# Fitting a nanobody to a GIY-YIG domain protein

The site on this GIY-YIG domain-containing protein poses a mixed chemical problem. A strand presents backbone hydrogen-bonding groups among tyrosines and acidic residues, while nearby helices offer both hydrophobic and polar side chains. A binder has to cover the greasy surfaces without leaving buried polar groups unpaired.

Target sequence: MVTEDGVTYHIYILASQPNGTLYIGITNNLALRLSQHKGGRGSEFAQRYAVNRLVYVEGYDTPSDAIRREKQLKKWNRAWKIELIEKNNPDWQDLSDLAIFGIS

Starting nanobody: EVQLVESGGGVVQPGRSLRLSCAASGFILFAFRMHWVRQAPGKGLEWIGNIFLVEPPEYNPSLKSLVTISRDDSTNTLYLQMNSLRAEDTAIYYCARQPYIPDDDTFKYWGKGTLVTVSS

This is the structural model for those sequences.
Amino acid sequence: MVTEDGVTYHIYILASQPNGTLYIGITNNLALRLSQHKGGRGSEFAQRYAVNRLVYVEGYDTPSDAIRREKQLKKWNRAWKIELIEKNNPDWQDLSDLAIFGIS
Amino acid sequence: EVQLVESGGGVVQPGRSLRLSCAASGFILFAFRMHWVRQAPGKGLEWIGNIFLVEPPEYNPSLKSLVTISRDDSTNTLYLQMNSLRAEDTAIYYCARQPYIPDDDTFKYWGKGTLVTVSS
């Protein structure tokens, strides 16, 4: 086998509550980034509006693909973002434990 | 490095059940859409179904009553449960990872497959 040492990138969406305020981010260390958000050190916007529930995640092998997707999602209207979340996470579950658990 | 390793195949009698595993490493399994596919001897690939995030799994309608896809995120392992096996289910079974690129339907990462032979 010859593959590059895998650092995957993740696009993630946080919500304050189901159908609440949304925050879209990108990271190469999902567990660390979620810990920062839960502890109020993720971003001023997320802290100010208590946006810390992980409701959507997508993985990518390259930062350019992840960045392109992040920009696309930030341009979507709110209804399209809600549709994406509800299709893949109908109950708006906080997926943080799955993300952290799968890394340990 | 991204790896997928299928296991659990073997020779099984018709009517029996079998559970296949796909152990994933190098990535968080639930953050990618994962598929099961199979290839019978001398035939093309047949899609079985997929699972992503926490949405209900999707299945090939012709197989939906016979298969269940599940995932254990604590062990980063994907499963395919097959029931009421028939001779026509004899195939090599693969798990595959779909990259989330809107216009790219090509799977980059596949396991080596695990052979299931349904024979009396």

Nothing here is measured experimentally; all structures and binding effects are computational predictions. Numbering runs sequentially along each chain and follows no antibody scheme. Each mutant is compared with the parent sequence, the best design up to that point, and residues belong to the nanobody unless assigned to the target.

## CDR3 and the target strand

The first mutant pairs two CDR3 swaps, Y100F and D103S, and comes out ahead in the prediction. Y100 lies against target E58, Y60 and R69, hydrogen bonding to the arginine. Phenylalanine lacks the hydroxyl and keeps only E58 and Y60. Meanwhile I101 gains target Y60 and D65, and A31 loses its side contact with target V57.

Position 103 has no lasting contact in either form, though removing a negative charge may help near an acidic surface. Neither swap can be credited alone, and both enter the parent sequence.

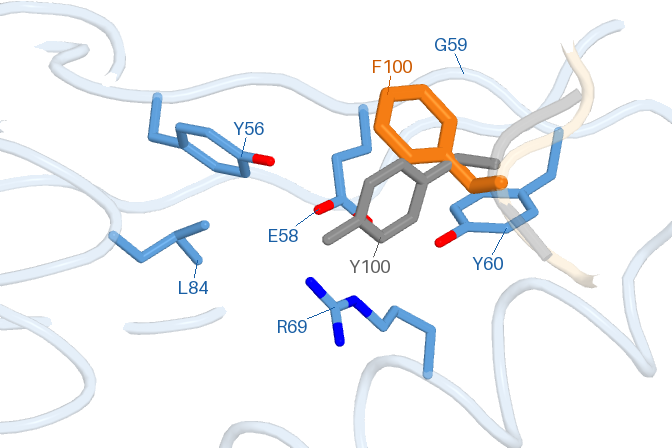
Y100F, with the old side chain gray, the new one orange, and target residues including E58, Y60 and R69 blue. In every panel, a dashed line is a polar contact in that particular model; the text follows the consensus of the predictions, so the two can differ.

## The CDR loops along the strand and helices

Combining L53E in CDR2 with F100V has a strongly negative predicted effect. In the parent, L53 rests against target Y56, N88 and L95, and F100 covers target E58 and Y60. The mutant cannot be placed reliably. A charge in a largely nonpolar niche and the loss of an aromatic ring are both plausible costs.

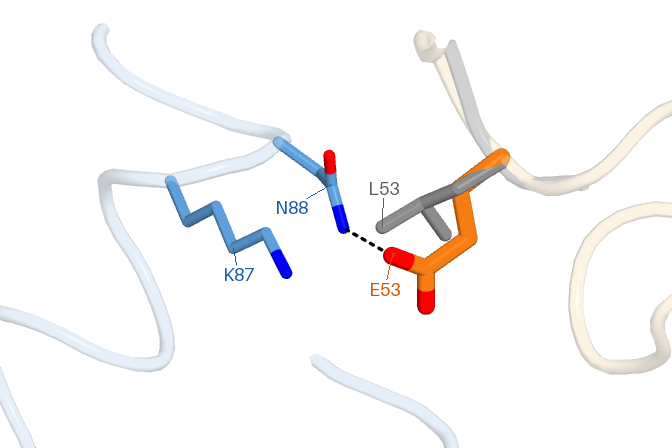
L53E near target K87 and N88, with the old binder overlaid on the new pose.

V54S, alone in CDR2, comes out far behind in the prediction. V54 touches target N89 and L95 and shares a backbone hydrogen bond with target N88. Serine could make the same bond, yet no dependable binding geometry emerges, suggesting that valine's hydrophobic bulk helps seat the loop.

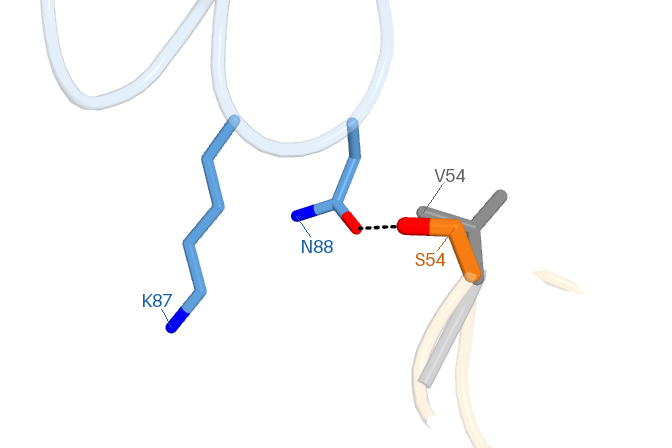
V54S near target K87 and N88, with the old binder superimposed on the new pose.

For A31L in CDR1 with R97Y in CDR3, the predicted effect is strongly negative. The A31 backbone bonds to that of target G59, and R97 forms a salt bridge with target D61. The mutant's placement is uncertain. Leucine may crowd the close approach to the strand, and tyrosine cannot replace a charge pair.

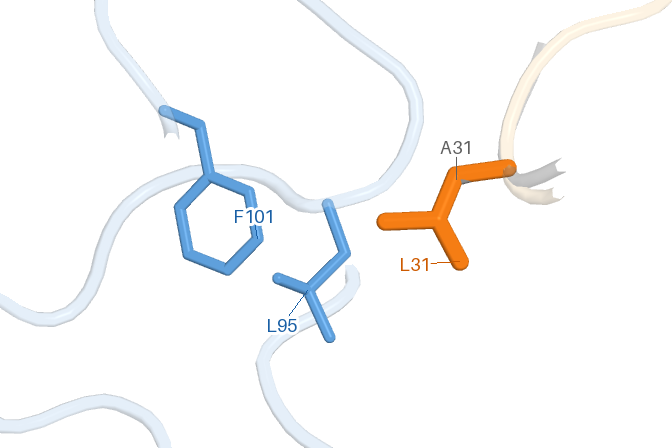
A31L with target L95 and F101, the old binder laid over the new pose.

A31K by itself also falls far behind in the prediction. Alanine's backbone bond to target G59 gives way to a model too uncertain to read. With only one swap involved, a reasonable inference is that a long, charged side chain fits poorly where two backbones meet.

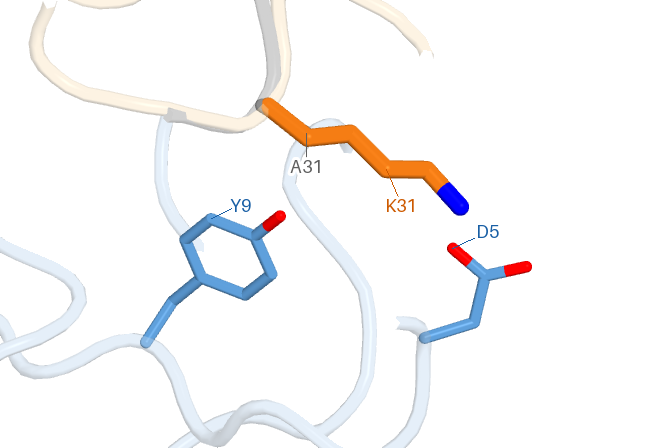
A31K with target D5 and Y9, the old binder overlaid on the new pose.

Swapping F52Y in CDR2 together with F100I has a negative predicted effect. The parent's F52 leans on target Y56 and N88, and F100 on target E58 and Y60. The new contacts cannot be assigned, so either the added hydroxyl or the exchange of a flat ring for a branched chain could be responsible.

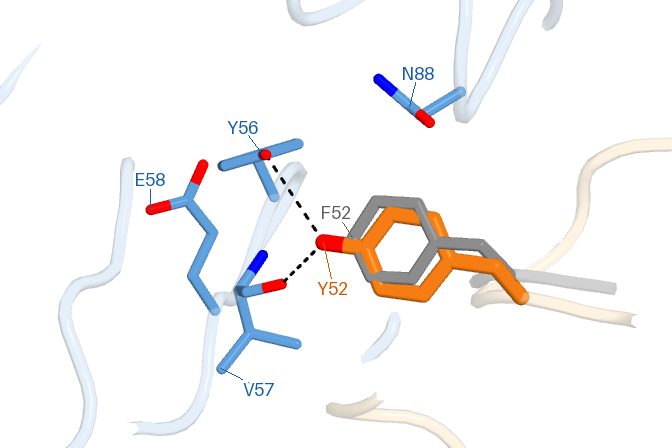
F52Y beside target Y56, V57, E58 and N88.

The mutant carrying L53F and F100Y lands far behind in the prediction. It has no trustworthy placement to compare with leucine's fit among target Y56, N88 and L95. Tyrosine at 100 is compatible with the starting interface, so suspicion falls on the larger ring at 53, although that swap is not isolated.

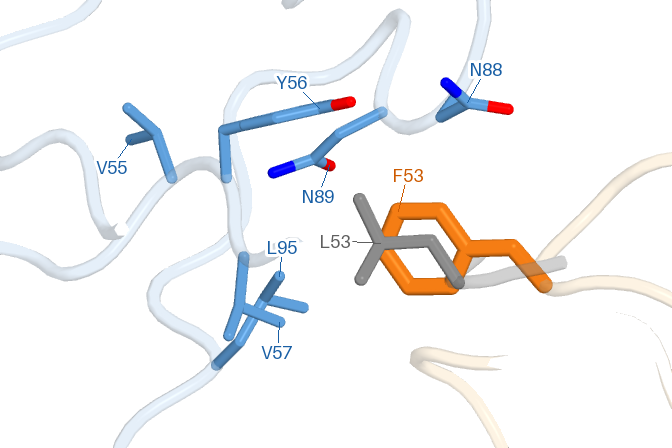
L53F among target residues including Y56, N88 and L95.

## CDR2 and the surface around target N88

E55Q in CDR2 has a positive predicted effect. Both glutamate and glutamine touch target N88 and bond to its backbone, while elsewhere I101 picks up target R68. The unchanged local contacts do not explain the gain, but shedding a charge may make this position cheaper to shield from water. Q55 is carried forward.

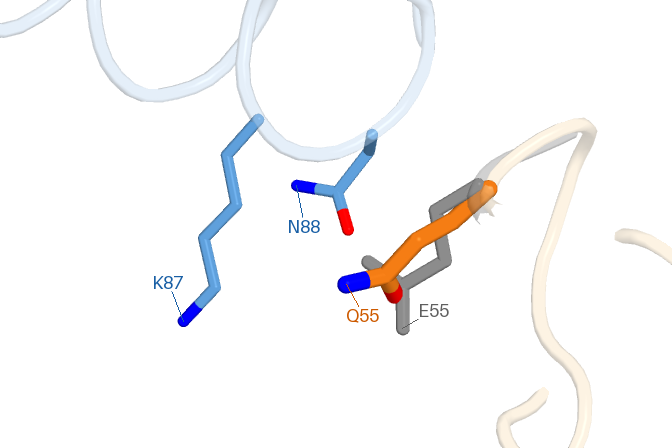
E55Q beside target K87 and N88.

With F52N in CDR2 and Q98S in CDR3, the mutant comes out far ahead in the prediction. Asparagine gives up the ring's contacts with target Y56 and N88, and position 98 has no persistent partner before or after. The nanobody shifts, bringing the backbones of G26 and F27 into hydrogen bonds with that of target G102. G26 releases target T8, I28 trades target G102 for A99, and F30 leaves that same alanine.

Smaller side chains may let the whole binder settle differently, though their separate contributions are unknown. Both swaps join the parent sequence.

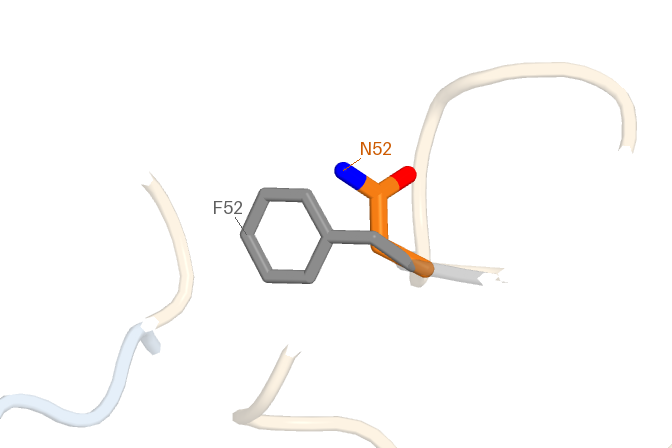
F52N, with the old binder overlaid on the new pose and no target residue near enough to draw.

## CDR1 and the target's hydrophobic patch

The predicted effect of G26M with F30Y, both in CDR1, is negative. Methionine preserves the backbone bond to target G102. However, where F30 reaches target V57, L95 and L98, tyrosine retains only V57, and framework N76 loses target F101. A hydroxyl is probably unwelcome among those leucines, but a cost from replacing glycine cannot be excluded.

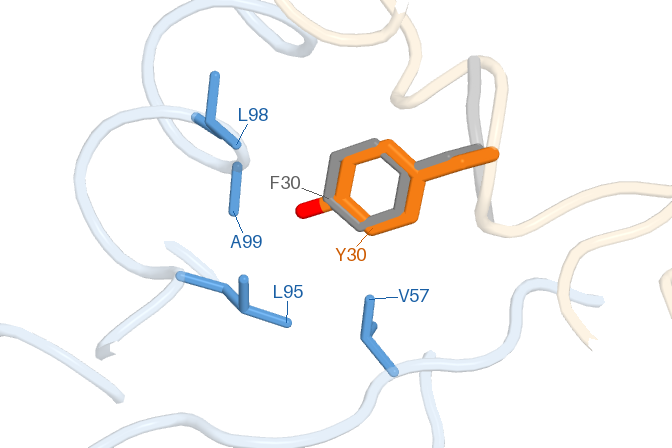
F30Y with target V57, L95, L98 and A99.

I28Y in CDR1 plus Y109K in CDR3 finishes far behind in the prediction. I28 nestles against target H10, A99 and I103, whereas tyrosine meets target L30 and A99. Y109 only grazes target G6 and D61, and lysine settles against G6. Despite new contacts from V54 and R97, L53 loses target Y56, and framework R71 and N76 lose target N88 and F101. The bulky ring may be displacing the binder.

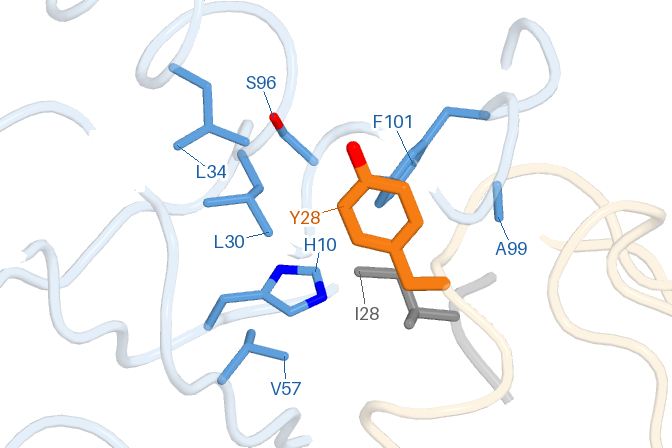
I28Y among target residues including H10, L30 and A99.

Introducing A31P with N52Y gives a strongly negative predicted effect. In this parent, A31 touches target V57 and E58 while bonding to G59, and N52 has no regular partner. The mutant's position is unresolved. Proline restricts the backbone and lacks an amide hydrogen to donate, while tyrosine returns bulk to 52; either could upset the fit.

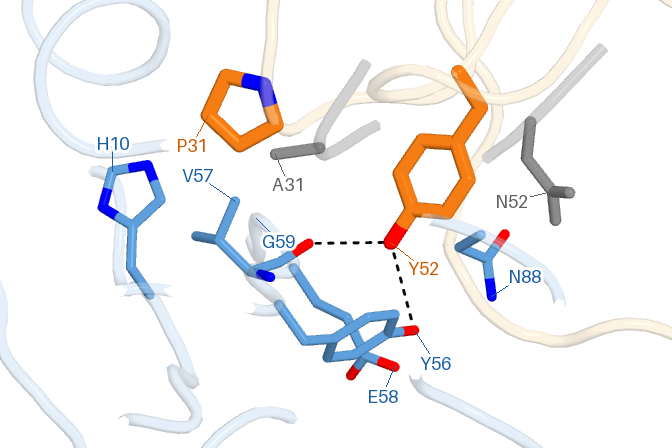
A31P and N52Y with target residues including Y56, V57, G59 and N88.

## CDR1 and CDR3 around target G59

The single CDR3 swap P99R puts the mutant far behind in the prediction. Proline sits against the ring of target Y60, but arginine only brushes target G59, Y60 and D61. A nearby acid apparently cannot repay the loss of proline's compact fit and, perhaps, its stiffening of the loop.

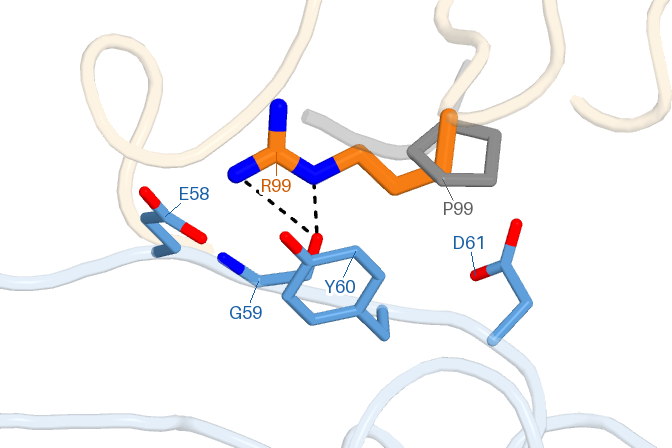
P99R beside target E58, G59, Y60 and D61.

For I28V with A31I, the predicted effect is strongly negative. Valine keeps target A99 and adds G102, but lets go of H10 and I103. I31 retains alanine's contacts and adds target A99. Although I101 gains target Y60, CDR1 loosens: G26 loses its bond to target G102, F30 loses target V57, and F32 loses target Y60. Extra contact at one position can evidently accompany a poorer fit around it.

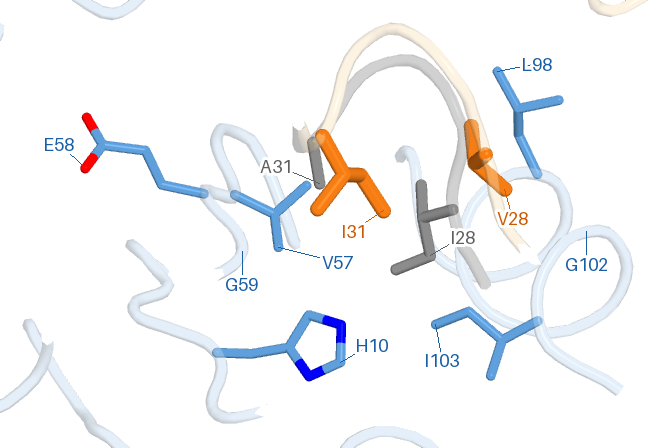
A31I and I28V with target residues including H10, V57, G102 and I103.

A31Y alone comes out far behind in the prediction. Tyrosine keeps target V57 and the bond to G59, but loses E58. I28 slips from target H10 and I103 toward L98, F30 leaves target V57, and P99 gains target D61. Making room for the ring seems to unseat its CDR1 neighbours.

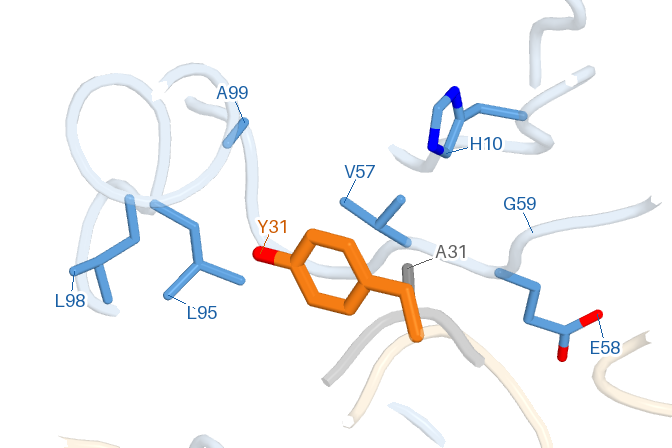
A31Y with target residues including H10, V57, E58 and G59.

F100G has a negative predicted effect. Glycine maintains the parent's backbone bond to target G59 but has no side chain to cover target E58 and Y60. I101 moves onto target E58, and L53 replaces R71 in bonding to target N88. These adjustments appear not to make up for the missing ring.

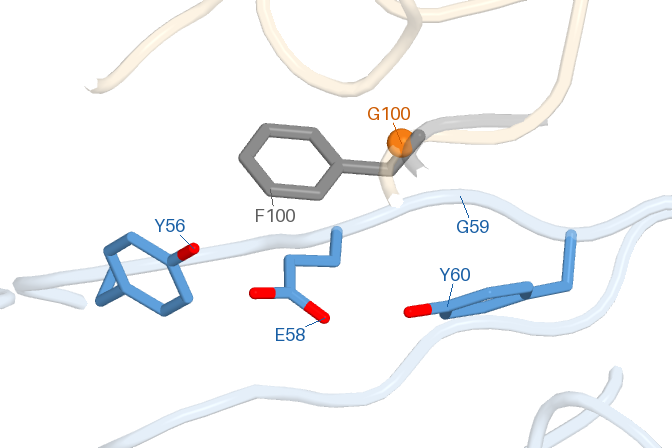
F100G beside target Y56, E58, G59 and Y60.

## Contacts on and beside the strand

L53S with R97Q comes out about level in the prediction, so the parent sequence stays. Serine keeps target N88 but loses Y56, and glutamine reduces the salt bridge with target D61 to a glancing contact. F32 also loses target Y60. These losses do not explain the neutral result; perhaps neither original side chain is essential in this pose, or the swaps offset each other.

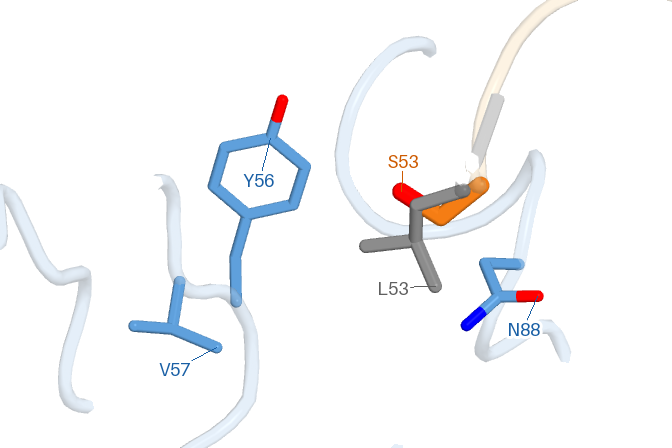
L53S near target Y56, V57 and N88.

Together, G26A and A31D in CDR1 have a strongly negative predicted effect. The parent's residues bond to the backbones of target G102 and G59, respectively, while the mutant finds no reliable arrangement. Aspartate would bring bulk and negative charge close to target E58, though alanine at 26 might also strain the loop.

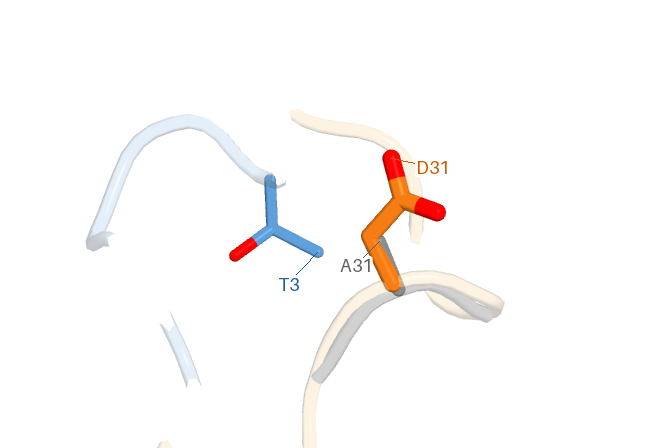
A31D with target T3, the old binder superimposed on the new pose.

## The interface as a whole

The best design carries F52N, E55Q, Q98S, Y100F and D103S. It comes out far ahead of the starting nanobody in the prediction, and its interface is modelled with confidence.

Final sequence: EVQLVESGGGVVQPGRSLRLSCAASGFILFAFRMHWVRQAPGKGLEWIGNINLVQPPEYNPSLKSLVTISRDDSTNTLYLQMNSLRAEDTAIYYCARSPFIPSDDTFKYWGKGTLVTVSS

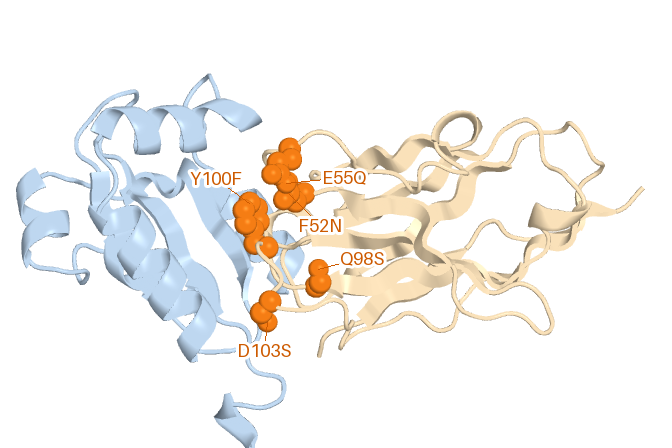
The final complex, with the target pale blue, the binder pale orange, and side chains that differ from the start as orange spheres.

The predictions favor a binder that pairs backbone with backbone: G26 and F27 with target G102, and A31 and F100 with target G59. Around these bonds they favor closely fitted nonpolar side chains. I28 and F30 cover the hydrophobic patch, V54 lies by target Y56 and K87, and F32, P99 and aromatic F100 surround target Y60. Neutral glutamine is preferred to glutamate at 55, while N52, S98 and S103 are supported only as members of pairs. R97 bridges to target D61, though that bridge may be dispensable.

Above all, the predictions favor keeping alanine at 31: every mutant that replaces it falls far behind, including the single swaps to lysine and tyrosine. They also argue against serine at 54, arginine at 99 and removing the ring at 100. Less certainly, since the evidence comes from paired swaps, they discourage tyrosine at 28, 30 or 52 and either glutamate or phenylalanine at 53.